# Side-chain substitutions in a minibinder against a DUF4325 domain-containing protein

The binder covers a mostly helical surface of a DUF4325 domain-containing protein from Cytophagales, where aromatic and aliphatic side chains lie among charged and polar ones. The starting design, a 63-residue minibinder, meets this surface mainly through its fourth helix. All structures and binding effects described here are computed, and none has been measured.

Target sequence: MQTITLSEYGRVISESELGNQILEDINAMLIDNESIIIDFTDVISMATFCSKQIFGQLYISMTPQDFFKRITIKNASEDMRIIVRLGIEKALDDQS

Starting binder sequence: MSILEQLQSAKTLEEGFEIFKELSKKYPELKKIYDRFSKDLSPSKAYKKALLYYMFKVYPEFQ

Backbone model:
Amino acid sequence: MQTITLSEYGRVISESELGNQILEDINAMLIDNESIIIDFTDVISMATFCSKQIFGQLYISMTPQDFFKRITIKNASEDMRIIVRLGIEKALDDQS
Amino acid sequence: MSILEQLQSAKTLEEGFEIFKELSKKYPELKKIYDRFSKDLSPSKAYKKALLYYMFKVYPEFQ
Repeated sequence: MQTITLSEYGRVISESELGNQILEDINAMLIDNESIIIDFTDVISMATFCSKQIFGQLYISMTPQDFFKRITIKNASEDMRIIVRLGIEKALDDQS
Repeated sequence: MSILEQLQSAKTLEEGFEIFKELSKKYPELKKIYDRFSKDLSPSKAYKKALLYYMFKVYPEFQ
């Protein structure tokens, strides 16, 4: 099991390039790991469009049950959990 | 066995959705959530949204 520590990208995650890089790193880690931890320790803020780029894409590219099996979110504040859910909802809304 | 544990045996979206439908017959809260989304959404999207809502709002401590 491997951990991605989001604060290593920044305490405020609000740039499209960061969202893309985080998704790429998660996908790379999932190649060799059945499940991973995404650690929100010290993350102050995340833009909803970054959450969509990361968690929205993961949710729509995996089955819903695989997302909850393979992705564990740790140390997220209630505000960060809301942002994760909103990013996923926006990605689902974009699907036809 | 928990709702998620049963769903985790599914290898495809379709298998997960079939298990979810069987579970909703046993758990009225799950059926209520799905029925709310299925009014305006395709069955697969309604499943995806219902499970998201369930995991994040109904059982937040599961994770």

Each step alters the binder and is compared with the baseline, the best design up to that point.

## Step 1: K57E

K57E is favored by the calculation and enters the baseline. In helix 4, binder Lys57 places a positive charge near target Arg85, whereas Glu57 packs against that arginine and forms a salt bridge. Replacing repulsion with attraction probably explains the gain.

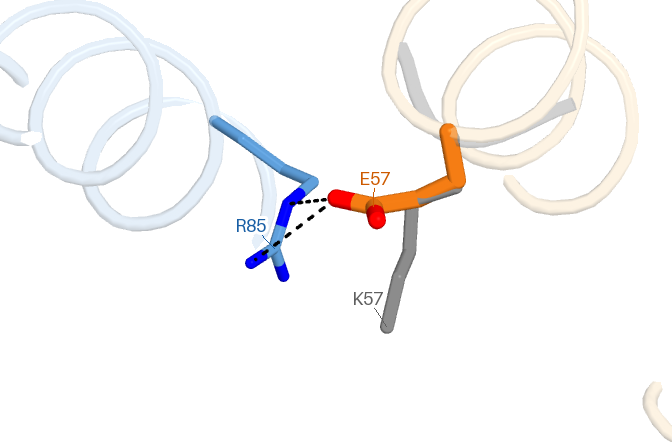
K57E beside target Arg85, with the old side chain gray, the new one orange and target residues blue. Throughout, dashed lines are the polar contacts of just the one model drawn; a bond that most other predictions lack is treated as absent in the text.

## Step 2: T12Y, M55V and F56W

Together, T12Y, M55V and F56W give a poorer predicted binder and are discarded. Binder loop residue 12 keeps its backbone hydrogen bond to target Gln65, and Val55 still touches target Phe68. The bulkier Trp56 loses contact with Phe68, however, and binder Glu57 loses its salt bridge. Either loss could contribute.

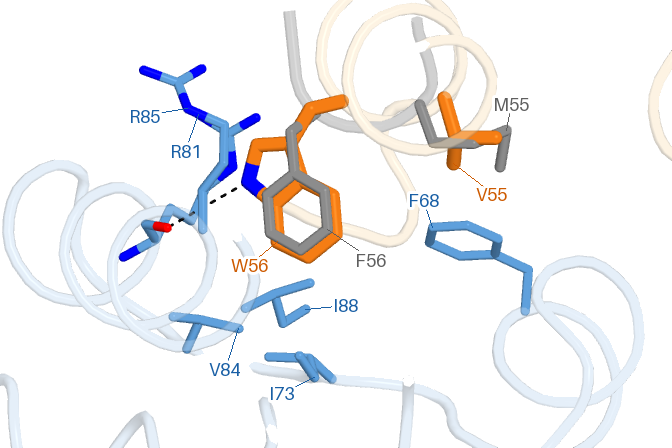
F56W and M55V with target Phe68, Arg81, Val84 and Arg85.

## Step 3: M55F

The calculation disfavors M55F, so methionine stays. Both side chains reach target Phe68 from helix 4, but with phenylalanine present, binder Leu51 no longer does. A rigid ring may fit this shared space less well than a flexible chain.

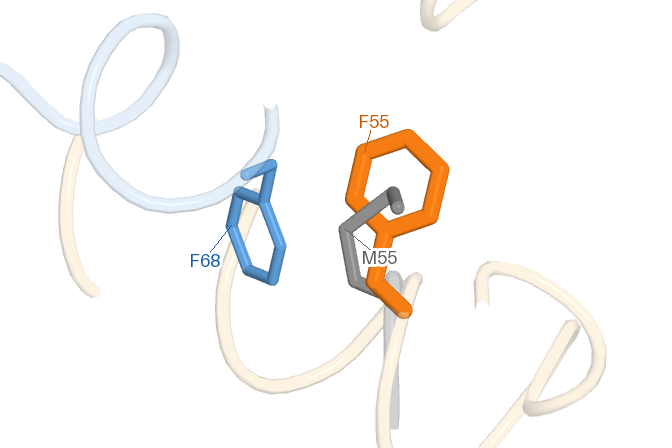
M55F next to target Phe68.

## Step 4: F56L

F56L leaves predicted binding about the same and is not adopted. In helix 4, Leu56 gives up target Phe68 but retains packing on target Val84 and Arg85 and the backbone hydrogen bond to Arg81. An aromatic ring appears dispensable here.

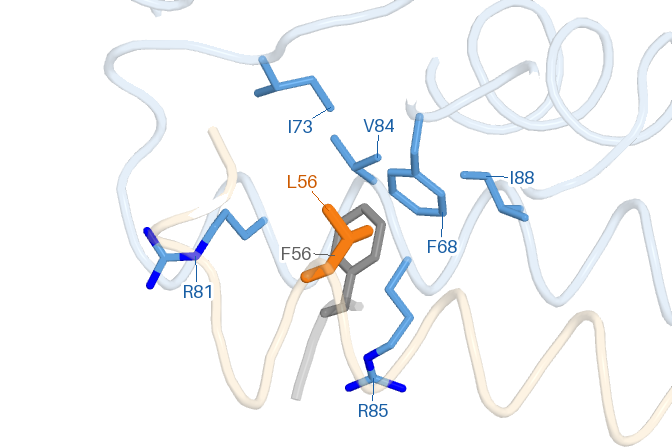
F56L with target Phe68, Arg81, Val84 and Arg85.

## Step 5: V58T

The calculation is indifferent to V58T, and the baseline stands. Neither side chain at this helix 4 position makes steady contact with the target, which may be why the added hydroxyl matters little.

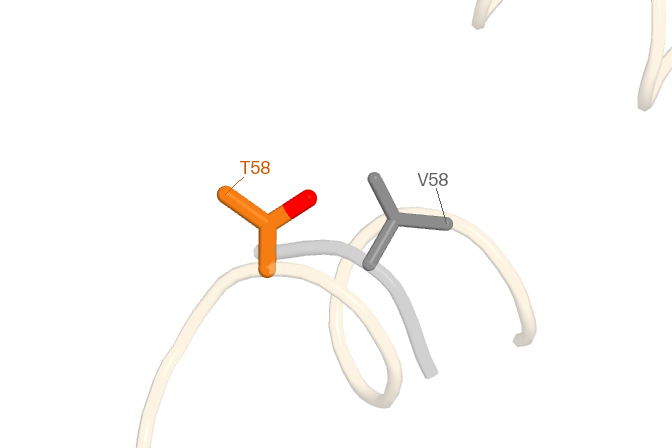
V58T, with no target residue near enough to draw.

## Step 6: L4V and Y47L

Combining L4V with Y47L gives a much poorer predicted binder, and both are dropped. In the baseline, Leu4 of helix 1 rests on target Phe68, while Tyr47 of helix 4 packs on target Pro64 and hydrogen-bonds to Gln65. Both replacements are smaller, and leucine lacks the hydroxyl. The variant cannot be placed reliably on the target, so its contacts are unknown.

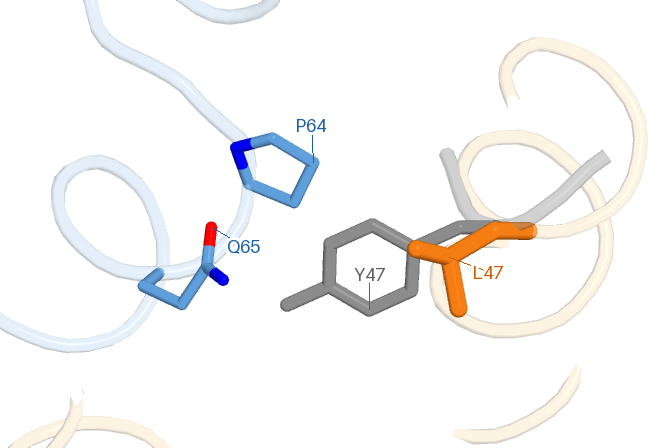
Y47L with target Pro64 and Gln65.

## Step 7: Q8Y, K48A and K49R

Q8Y, K48A and K49R together are neither favored nor disfavored, and the baseline is unchanged. Binder Tyr8 adds packing and a hydrogen bond at target Phe68, while Ala48 sheds the lysine's packing on target Pro64 and Leu92. Binder Arg49 preserves the salt bridge to target Asp93. Gains and losses may cancel.

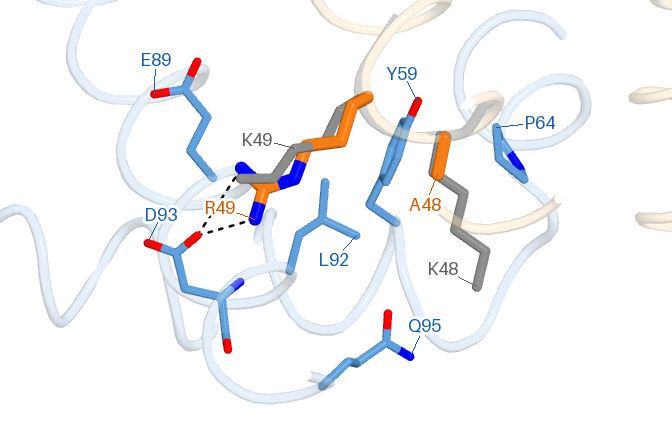
K48A and K49R with target Pro64, Leu92 and Asp93.

## Step 8: E29I, K45M and F62Y

With E29I, K45M and F62Y, the design is a better predicted binder and becomes the baseline. In helix 4, Met45 trades the lysine's hydrogen bonds to the backbone of target Leu92 and Gln95 for packing on both residues, a plausible fit for a nonpolar chain. Binder loop residue Tyr62 stays on target Phe68 and adds a backbone hydrogen bond to Arg81. Residue 29, in binder helix 3, has no steady target contact. The individual contributions are unresolved.

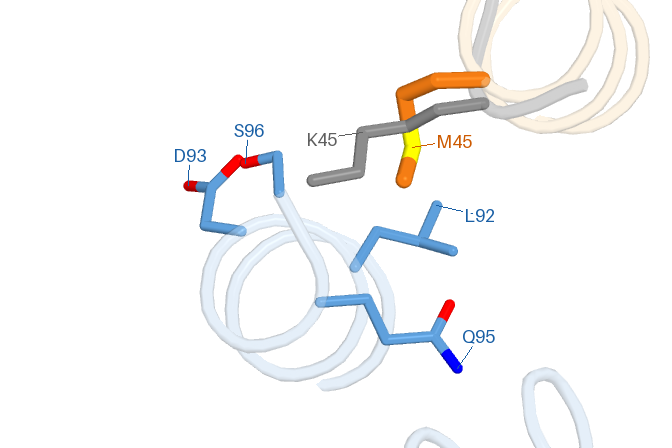
K45M near target Leu92 and Gln95.

## Step 9: L13F, G16M and Y62Q

The set L13F, G16M and Y62Q is strongly disfavored by the calculation and is abandoned. In helix 2, Phe13 loses the leucine's contact with target Pro64, and residue 16 still only grazes target Gln65. Binder Gln62 holds neither target Phe68 nor Arg81. Losing nonpolar contacts at two separate sites may account for the drop.

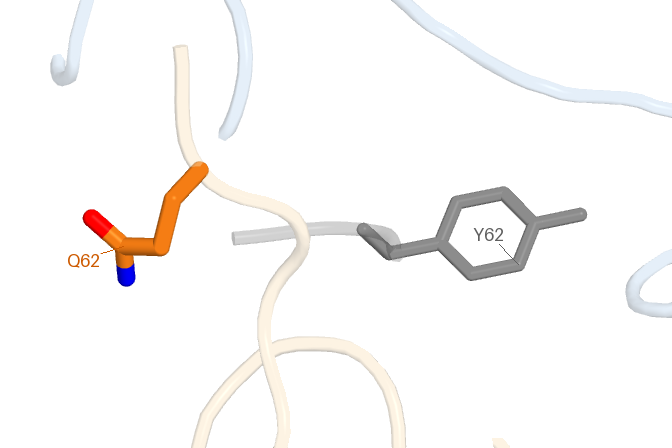
Y62Q, with the old binder laid onto the new pose and no target residue close enough to show.

## Step 10: F56Y

Predicted binding is essentially unchanged by F56Y, and phenylalanine is retained. Binder Tyr56 packs on target Arg81 and Arg85 but leaves Phe68, Val84 and Ile88. The contacts do not explain why these losses cost so little.

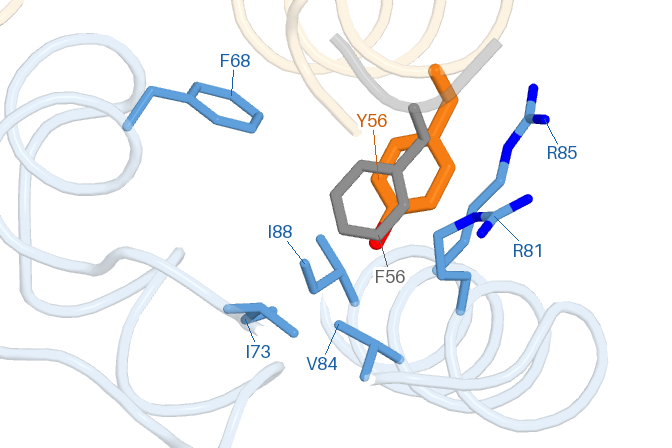
F56Y with target Phe68, Arg81, Val84, Arg85 and Ile88.

## Step 11: L13P

L13P alone yields a far poorer predicted binder and is set aside. At the start of helix 2, Pro13 touches target Thr63 in place of Pro64. The lost packing is a likely cause, although proline's constrained backbone may also matter.

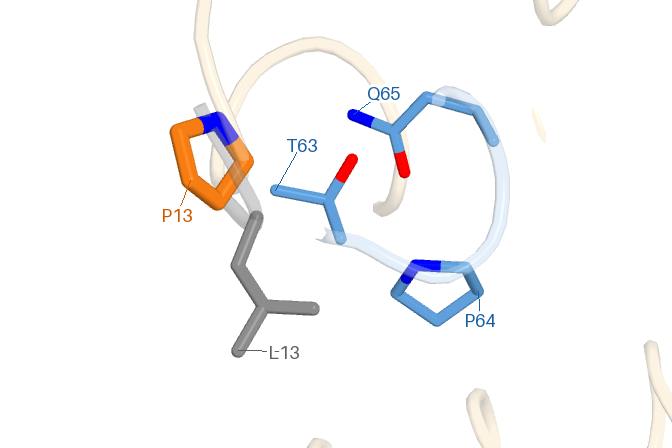
L13P beside target Thr63, Pro64 and Gln65.

## Step 12: L51F and F56V

The calculation disfavors L51F paired with F56V, and neither is kept. In helix 4, Phe51 adds target Gln65 to its contacts with Pro64 and Phe68, but the short Val56 reaches only target Arg85. Binder Leu52 also loses packing on target Tyr59 and Arg85, suggesting a looser fit along the helix.

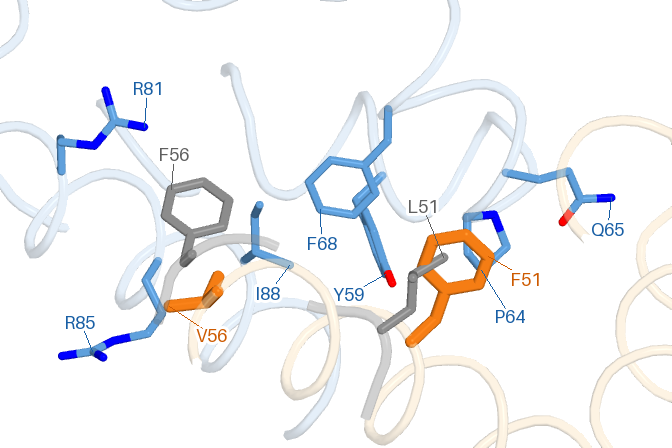
L51F and F56V with target Pro64, Gln65, Phe68 and Arg85.

## Step 13: L7V, Q8I and L13V

A poorer predicted binder results from L7V, Q8I and L13V, leaving the baseline as it is. In helix 1, residue 7 remains marginal to the interface, and Ile8 adds packing on target Phe68. Binder Val13 shifts to target Thr63, and binder Tyr47 also loses Pro64. Uncovering that proline may outweigh the added contact.

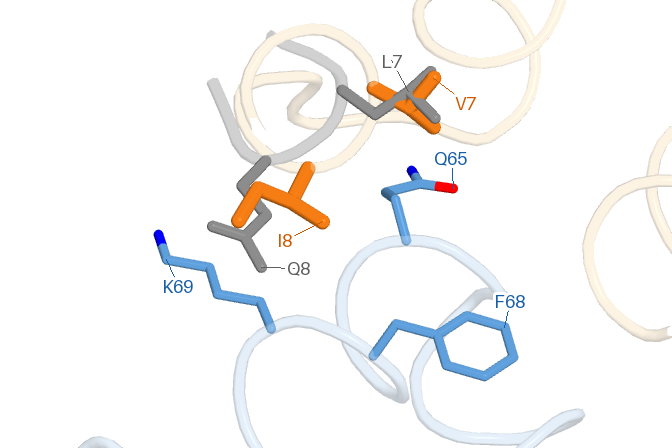
Q8I and L7V with target Gln65, Phe68 and Lys69.

## Step 14: M55I and E57Y

M55I with E57Y is disfavored by the calculation and is not carried forward. Binder Ile55 still meets target Phe68, while Tyr57 offers target Arg85 a neutral hydrogen bond in place of the salt bridge. The missing charge pair is a plausible cause, though branching at residue 55 could contribute.

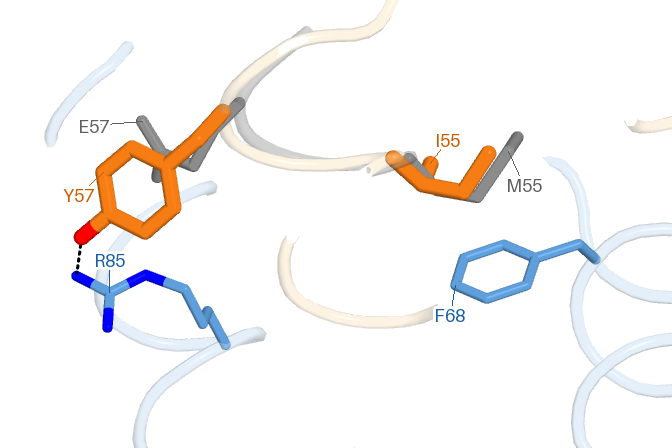
M55I and E57Y with target Phe68 and Arg85.

## Step 15: A10G and L13T

A10G and L13T give a comparable predicted binder, so the baseline holds. In the loop after helix 1, Gly10 replaces packing on target Gln65 with a backbone hydrogen bond. Binder Thr13 keeps contact with target Pro64, which may be why it is tolerated in this pair.

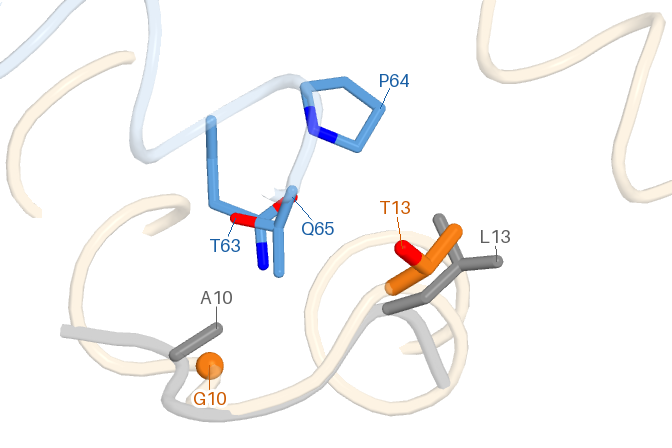
L13T and A10G with target Thr63, Pro64 and Gln65.

## Step 16: K49R

K49R makes no appreciable difference to the calculation, and lysine remains. Either long, positive side chain extends from helix 4 to pack on target Leu92 and pair with Asp93, so the two appear interchangeable.

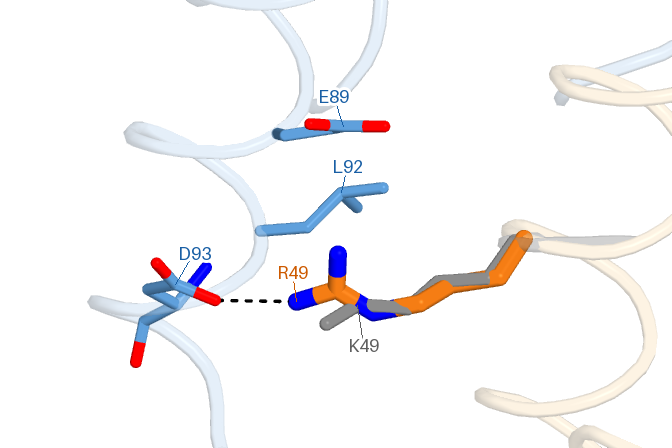
K49R with target Leu92 and Asp93.

## Step 17: A10G and K48A

The pair A10G and K48A is favored by the calculation and joins the baseline. Binder Gly10 again hydrogen-bonds to target Gln65 through its backbone. Ala48 loses target Pro64 and Gln95 but keeps Leu92 and the backbone hydrogen bond to Tyr59. Binder Gln8 gains contacts with target Phe68, and binder Leu51 with Gln65, so smaller side chains may let the surfaces settle together. Each substitution appears earlier in a neutral combination, and neither can be credited alone.

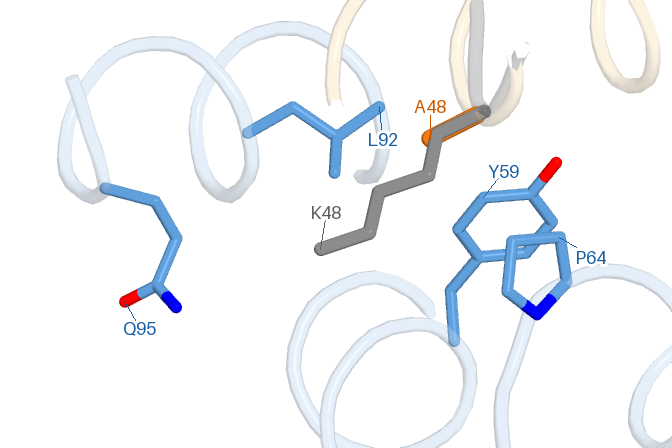
K48A with target Tyr59, Pro64, Leu92 and Gln95.

## Step 18: K49L and M55R

K49L and M55R make a much poorer predicted binder and are rejected. Binder Leu49 still packs on target Leu92 but cannot form the salt bridge to Asp93, while Arg55 brings a charge against nonpolar target Phe68. Either mismatch could be costly.

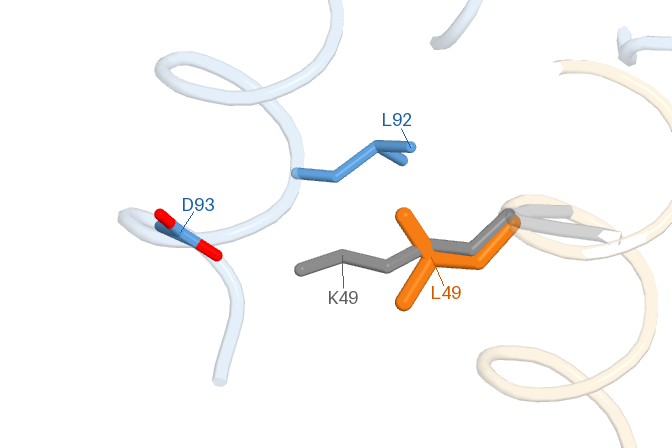
K49L with target Leu92 and Asp93.

## Step 19: G10S and F56W

The calculation strongly disfavors G10S with F56W, and the baseline is kept. Binder Ser10 hydrogen-bonds to target Gln65, and Trp56 extends its packing to target Ile73 and Arg81. Yet binder Gln8 loses target Phe68, and binder Leu52 loses packing on target Tyr59. Added bulk may disturb the fit, though these contacts do not clearly explain so large a drop.

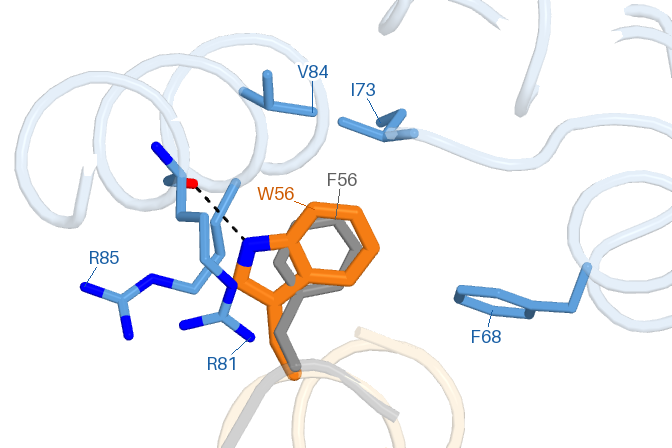
F56W with target Phe68, Ile73, Arg81, Val84 and Arg85.

## The resulting design

The best design comes from step 17 and carries A10G, E29I, K45M, K48A, K57E and F62Y. It is a far better predicted binder than the starting design, with a confidently modelled interface.

Final binder sequence: MSILEQLQSGKTLEEGFEIFKELSKKYPILKKIYDRFSKDLSPSMAYAKALLYYMFEVYPEYQ

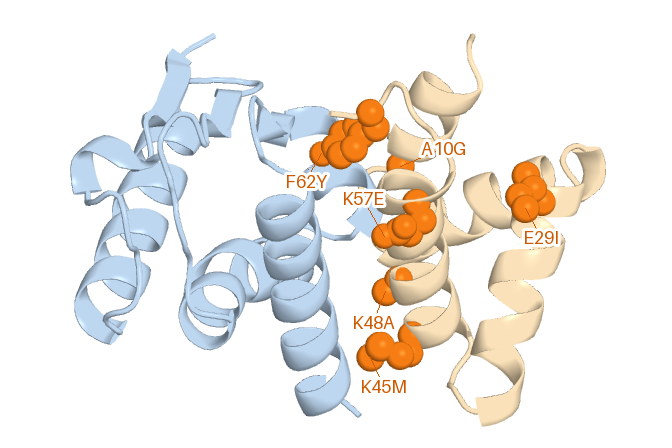
The final complex, with the target pale blue, the binder pale orange and side chains that differ from the start as orange spheres.

## What the target wants from a binder

The predictions favor nonpolar cover of target Phe68, supplied by binder Leu51, Met55, Phe56 and Tyr62, with binder Leu52 alongside on target Tyr59 and Ile88. Methionine is the preferred residue among those tried at position 55, whereas position 56 also accepts leucine or tyrosine. Binder Leu13 and Tyr47 cover target Pro64, and every variant that loses the contact from position 13 is disfavored.

Around this core, the predictions favor complementary charges: glutamate at binder position 57 for target Arg85, and lysine or arginine at 49 for target Asp93. Glycine at 10 and alanine at 48 are favored as a pair, and Met45 and Tyr62 as part of a group with Ile29.

The calculations argue against lysine at binder position 57, proline at 13 and phenylalanine at 55. Tryptophan or valine at 56, removal of either salt bridge, and joint shortening of Leu4 and Tyr47 also look unfavorable, although that evidence comes only from combined substitutions.